# Fitting a nanobody to a charged helical face of uS19

How do you cover exposed hydrophobic side chains when they sit among glutamates and lysines that need water or a polar partner? That is the problem posed by this mostly helical site on small ribosomal subunit protein uS19 from Sulfurihydrogenibium sp.

Target sequence: MGYKGKWNERNKNPYVNEKILKKIIKMNETGERKIIKVWDRSCTITQEMVGHTIAVYNGQKFIPVYIQPEMVGHKLGEFSLTRTFRGHPDKSAKVVKKK

Starting nanobody: QVQLVESGGGLVQAGGSLRLSCAVSGRTSNINWVGWFRQAPGKEREFVATIYWSADVALYADSVKGRFTISRDTAKNMVFLQMNSLKIEDTALYYCAVKELGYRRYVPRPENYDYWGQGTQVTVSS

This is the structural model for those sequences.
Amino acid sequence: MGYKGKWNERNKNPYVNEKILKKIIKMNETGERKIIKVWDRSCTITQEMVGHTIAVYNGQKFIPVYIQPEMVGHKLGEFSLTRTFRGHPDKSAKVVKKK
Amino acid sequence: QVQLVESGGGLVQAGGSLRLSCAVSGRTSNINWVGWFRQAPGKEREFVATIYWSADVALYADSVKGRFTISRDTAKNMVFLQMNSLKIEDTALYYCAVKELGYRRYVPRPENYDYWGQGTQVTVSS
């Protein structure tokens, strides 16, 4: 069932931000593990992003999100909590507190 | 487990165009990237273009940017390389290759691709 299960069933052409993906690929080539800041909450998480920490904007600040394999196919914004008490992320090591 | 068949190569004059096709068959459920590489006589195999299978995101070698376009049809398991404004330097054997999902992350490099086609010859004449 690989990484194509949920991703492919919901969205045959998921949106992936080319600039983000290219930056991740460059870091993978060099072995660099810098945290990158992204505003694009609608970008789909790809396998190449696994093992990186991406700081995703939530409308006020950048929330660091460590990308786990089970997050592939989800949107970055799903793991960057807004200011409301919306509960918890499905499957991520999200920032637990906003203070 | 994955079979690749290239087609569309041939002889073309400089400034002309060709469209290469790659049919992907076998176990296609784990495809991550599908790319084109080329090898001229006496040279190492080099990256040309690659496309992310699950989304329409493409990467190109600097030498082909603006002239070549990679595309895919996931329903038919096909990948295409539209080559425009061809130069004599583009003469090479062109290979289609598949990188499966896994730990190999350096998509512009031949050693990170798991399956290879037999190649199709592109010859550009002056």

All structures and binding outcomes here are predictions, and none has been checked by experiment. Numbering runs sequentially along each chain, without an antibody scheme. Each variant is compared with the parent sequence, meaning the best design so far.

## CDR2 and the target's N-terminal region

S54M leaves predicted binding unchanged. Ser54 in CDR2 only grazes the target, while methionine rests against target Trp7. That contact brings no evident benefit, so serine stays.

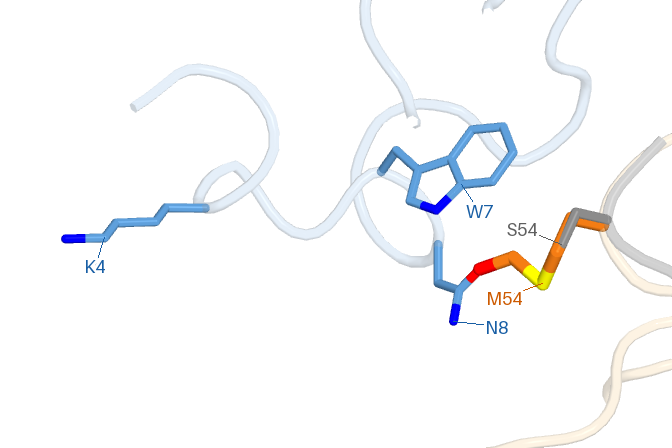
S54M near target Lys4, Trp7 and Asn8, with the old side chain in gray, the new one in orange and target residues in blue. These views use one predicted model apiece and draw its polar contacts as dashes; the description keeps to bonds found in a majority of the models.

S29P with V57L also makes no difference to the score. Position 29 in CDR1 has no stable target contact either way, and leucine at CDR2 position 57 covers the same target residues as valine: Val16, Glu18 and Leu21.

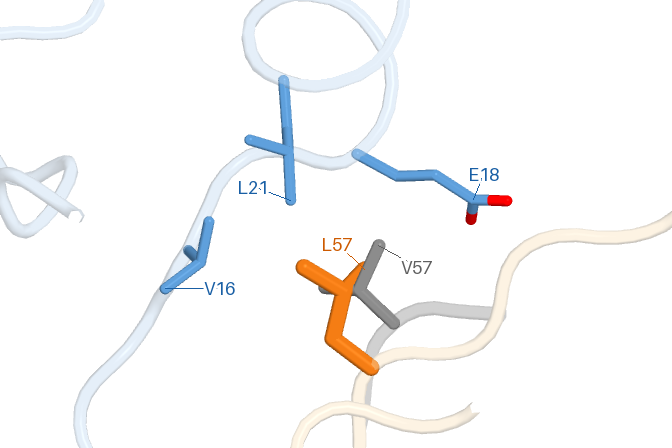
V57L beside target Val16, Glu18 and Leu21.

S54I is predicted to improve binding and enters the parent sequence. Isoleucine settles against target Trp7 and Pro14, and binder Tyr52 gains a hydrogen bond to target Glu48. A branched hydrocarbon plausibly suits those rings, although the benefit could also come through Tyr52.

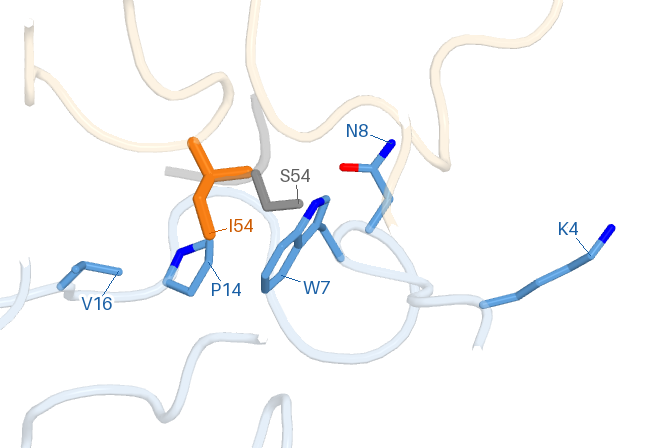
S54I with target Trp7, Pro14 and their neighbours.

Y52W causes a large predicted loss. In CDR2, Tyr52 lies against target Leu21, Thr46 and Glu48 and hydrogen-bonds to that glutamate. The tryptophan variant cannot be placed reliably on the target, so crowding by the larger ring is only a possible explanation.

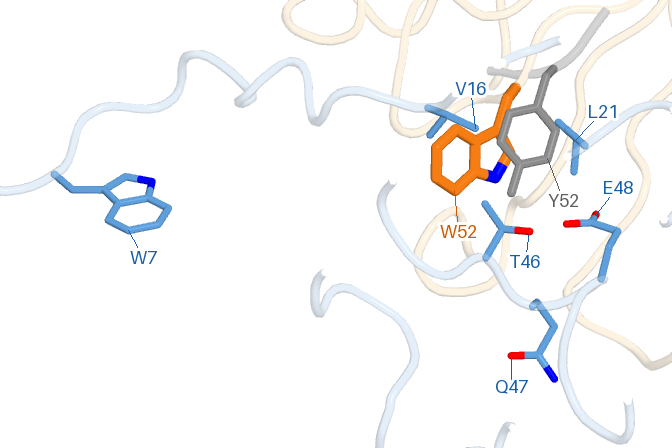
Y52W among target residues including Leu21, Thr46 and Glu48.

## CDR3, its neighbouring loops and the target glutamates

With R105Q and Y106R together, predicted binding is improved, and both CDR3 mutations are kept. Binder Arg105 touches target Asn28 but sits near the like charge of target Arg33. Glutamine removes that charge, keeps the contact and hydrogen-bonds to the target backbone at Gln47, Glu48 and Val50.

Binder Tyr106 has no stable partner in this parent, whereas arginine forms a salt bridge with target Glu29 and bonds to its backbone. Binder Arg109 also pairs with that glutamate and binder Val107 meets target Ile25, though Tyr52 lets go of target Glu48. Better charge matching is a reasonable inference, but neither mutation can take the credit alone.

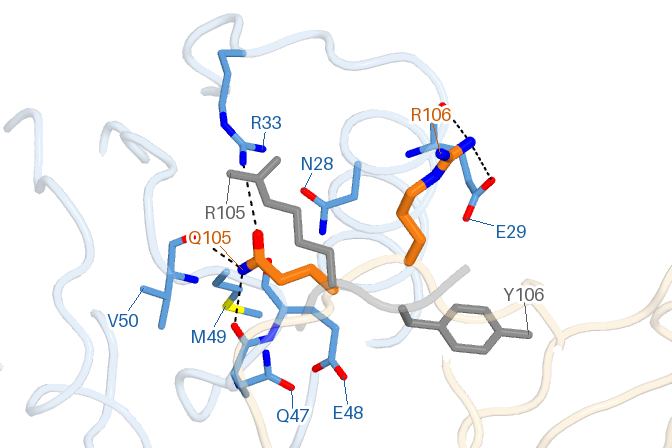
R105Q and Y106R with target Asn28, Glu29, Arg33 and Gln47 through Val50.

The I54G and R104Y variant is inferior by the score. Glycine gives up the packing against target Pro14, while CDR3 position 104 only brushes target Gln47 with either side chain. Lost packing or a looser CDR2 may be responsible, but the mutations are not separated.

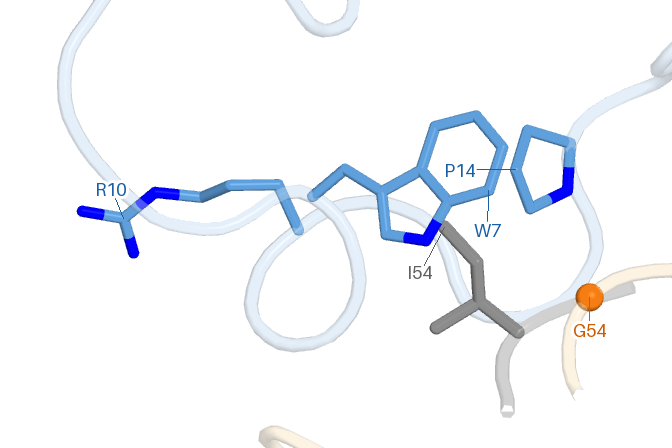
I54G near target Trp7, Arg10 and Pro14.

Combining N32S with R104T sharply reduces predicted binding. Asn32 in CDR1 hydrogen-bonds to target Glu48, and the shorter serine does not. Threonine at 104 loses only a faint contact with target Gln47, which makes the missing hydrogen bond the likelier cause.

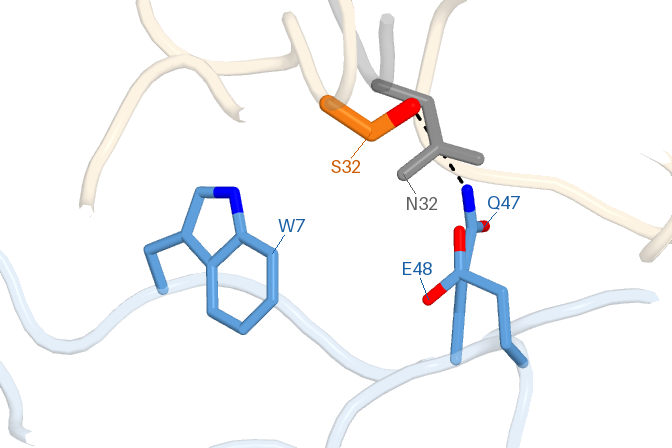
N32S with target Trp7, Gln47 and Glu48.

I54F plus K99R leaves predicted binding where it was. Phenylalanine touches target Trp7 as well as Pro14, and Arg99 in CDR3 makes a salt bridge to target Glu48 that lysine lacks. However, binder Asn32 loses its bond to that glutamate, and binder Trp33 and Leu59 lose contact with target Leu21 and Lys22, respectively. The gains and losses may cancel.

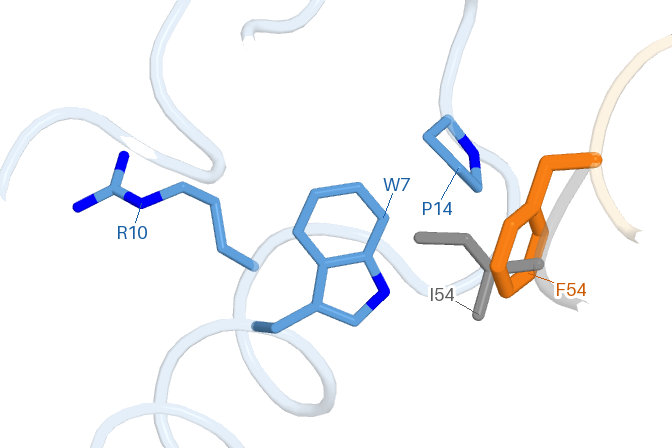
I54F beside target Trp7, Arg10 and Pro14.

## The hydrophobic patch and its rim

A55L with L59I, both in CDR2, is predicted to impair binding. Leu55 reaches beyond target Val16 to Glu18, while Ile59 keeps target Ile25 but loses Lys22. Binder Tyr52 regains target Glu48, yet binder Trp33 and Val107 come away from target Leu21 and Ile25. This suggests a poorer fit across the hydrophobic patch.

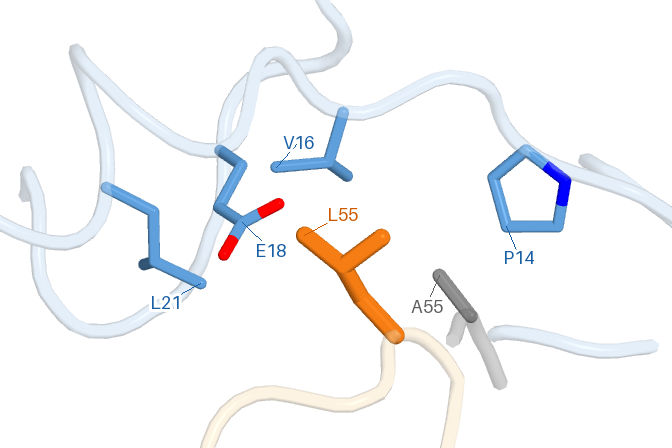
A55L with target Pro14, Val16, Glu18 and Leu21.

L101V and G102L together give a large predicted loss. In the parent's CDR3, Leu101 leans on target Gln47 and the Gly102 backbone hydrogen-bonds to it. The variant yields no trustworthy bound structure, so its contacts cannot explain the result, though the loop may struggle with the new branching and bulk.

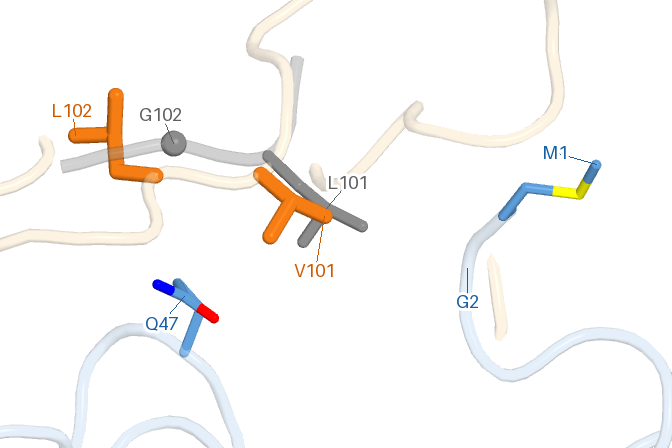
L101V and G102L near target Met1, Gly2 and Gln47.

The reversion I54S is neutral by the score, so isoleucine stays. Serine still contacts target Pro14 and also touches and hydrogen-bonds to target Trp7, while binder Leu101 picks up target Lys4. Isoleucine's earlier advantage seems to depend on the surrounding sequence.

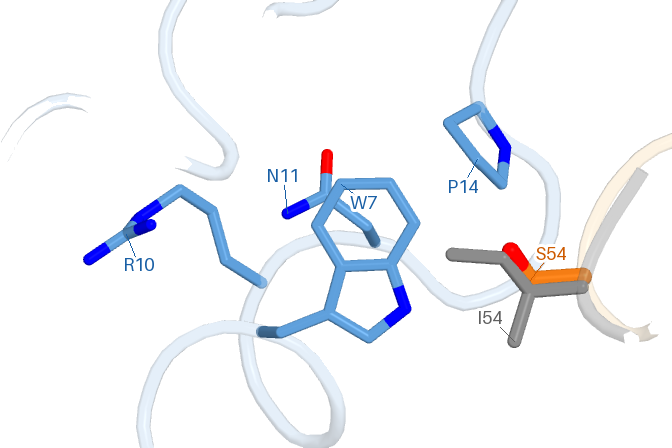
I54S beside target Trp7, Arg10, Asn11 and Pro14.

With L59I and L101P, predicted binding is unchanged. This time binder Ile59 keeps target Lys22 and loses Ile25, and proline only skims target Gln47. Neither leucine appears essential, which hints that A55L contributes to the loss in the earlier L59I pairing.

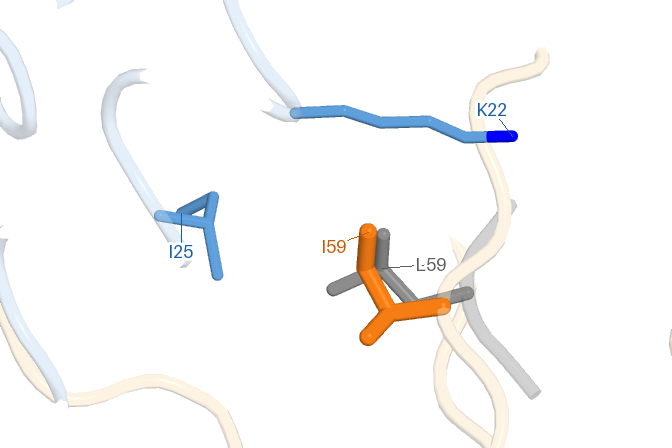
L59I next to target Lys22 and Ile25.

S29D produces neither a predicted gain nor a loss. Serine at this CDR1 position has no lasting contact, and aspartate hardly reaches target Asn8. The new charge probably remains in water, and the parent sequence stands.

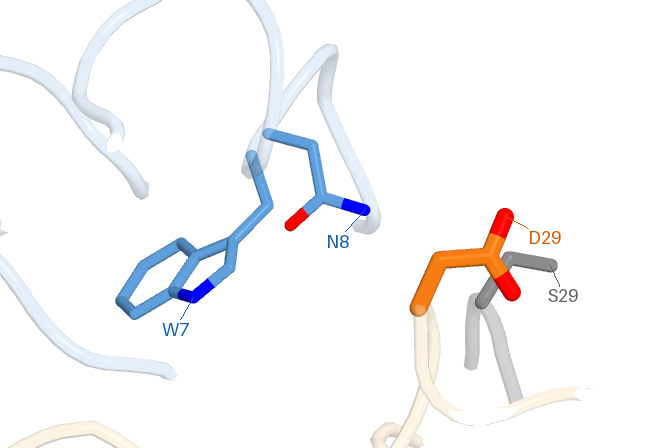
S29D near target Trp7 and Asn8.

## CDR3 along the helix around target Glu29

P108M brings a predicted gain and is carried forward. Binder Pro108 already rests on target Glu29, and methionine keeps that contact while adding a hydrogen bond through its own backbone. Proline has no amide hydrogen to donate, so the benefit may owe more to freeing that group than to the methionine side chain. Binder Arg106 loses its bond to the Glu29 backbone in the exchange.

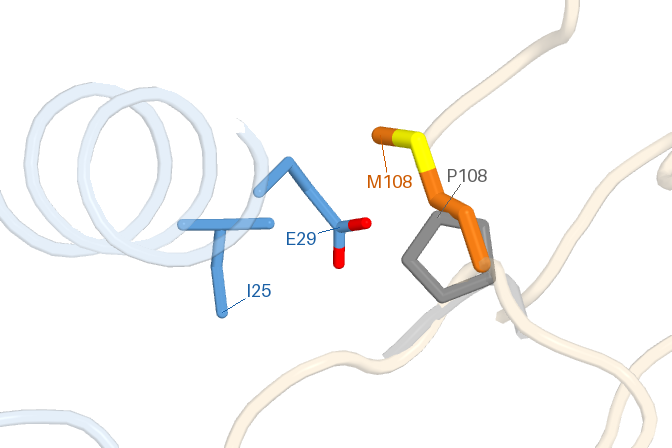
P108M with target Ile25 and Glu29.

I54G combined with R106Y is far inferior by the score. Glycine gives up packing on target Trp7 and Pro14. Tyrosine lies against target Asn28 and Glu29, but lacks arginine's positive charge and its bond to the Asn28 backbone. Binder Met108 also loses its hold on Glu29, so both loops may share in the loss.

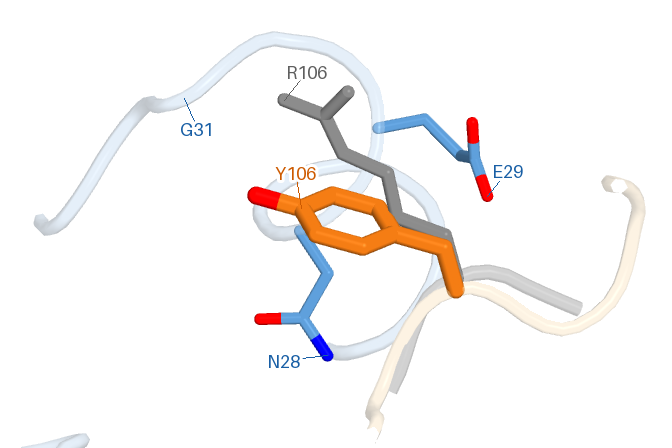
R106Y beside target Asn28, Glu29 and Gly31.

V107T reduces predicted binding. Threonine preserves the binder's backbone hydrogen bond to target Glu29 but loses valine's packing on target Ile25. The side chains are similar in shape, so the likely cost is putting a hydroxyl where a methyl meets a hydrophobic surface. New hydrogen bonds from binder Tyr52 and Arg106 do not make up for it.

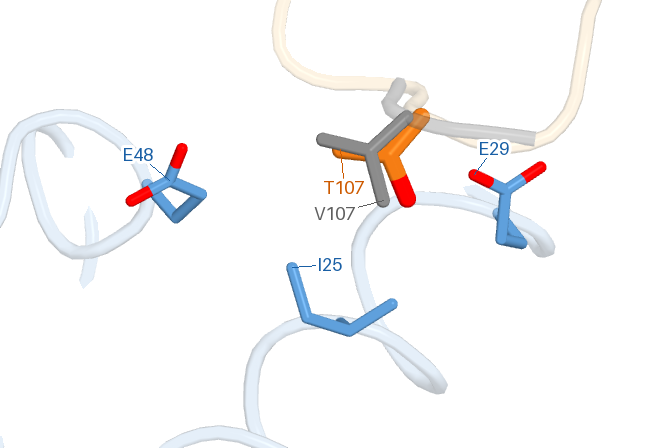
V107T with target Ile25, Glu29 and Glu48.

## The loops facing target Pro14, Val16 and Gln47

I54S with G102D is superior by the score and becomes the parent sequence. Serine gives up isoleucine's packing on target Trp7 and Pro14, and aspartate loses glycine's backbone bond to target Gln47. Binder Leu101 gains contact with Gln47, while binder Ala58 loses a backbone bond to target Lys22. These contacts do not explain the gain. The earlier neutral I54S result points toward Asp102, but it comes from a different parent.

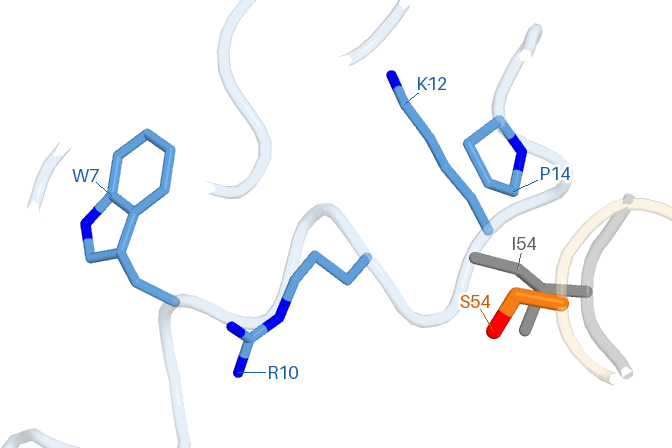
I54S near target Trp7, Arg10, Lys12 and Pro14.

N32P with A55D is predicted to impair binding severely, and no dependable bound arrangement emerges. In the parent, Asn32 bonds to target Glu48 and Ala55 sits against target Val16. Proline cannot donate that hydrogen bond, and aspartate would put a charge against a hydrophobic side chain, so either mutation could be responsible.

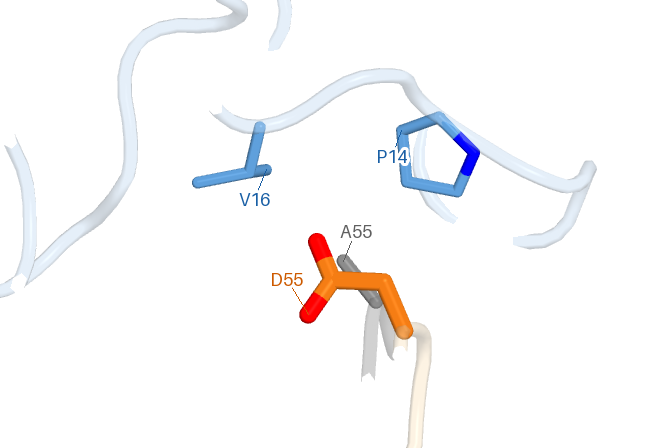
A55D laid onto the parent's pose, with target Pro14 and Val16.

## What this surface asks of a binder

The best design carries G102D, R105Q, Y106R and P108M, with position 54 back at serine. Its predicted binding is greatly improved over the start, and its interface is modelled with confidence.

Final sequence: QVQLVESGGGLVQAGGSLRLSCAVSGRTSNINWVGWFRQAPGKEREFVATIYWSADVALYADSVKGRFTISRDTAKNMVFLQMNSLKIEDTALYYCAVKELDYRQRVMRPENYDYWGQGTQVTVSS

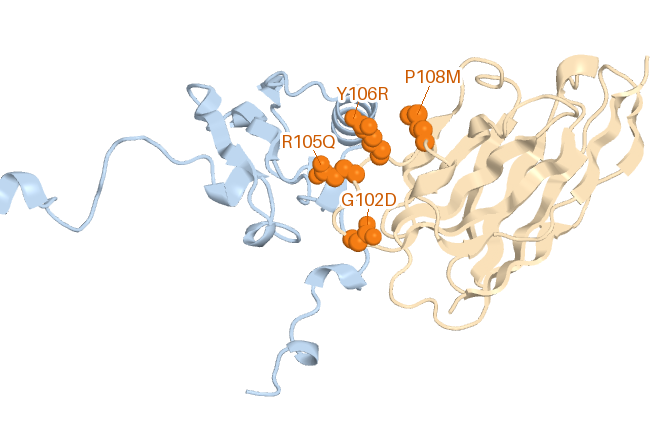
The whole final complex, with the target in pale blue, the binder in pale orange and side chains that differ from the start as orange spheres.

The predictions favor hydrophobic cover flanked by polar partners for the target's glutamates. Binder Trp33, Tyr52, Ala55, Val57, Leu59 and Val107 cover the patch formed by target Val16, Leu21 and Ile25. Binder Asn32 and Trp33 hydrogen-bond to target Glu48, and a neutral glutamine at 105 bonds to the nearby target backbone and Arg33. Target Glu29 is best served by arginines at binder positions 106 and 109 and available backbone amides at 107 and 108.

The predictions argue against tryptophan at binder position 52 and a polar side chain at 107. Paired mutations also cast doubt on replacing Asn32, enlarging or charging Ala55, and using glycine at 54, leucine at 102 or tyrosine at 106. There is more freedom at position 29, and at 54, where serine and several hydrophobic residues are tolerated.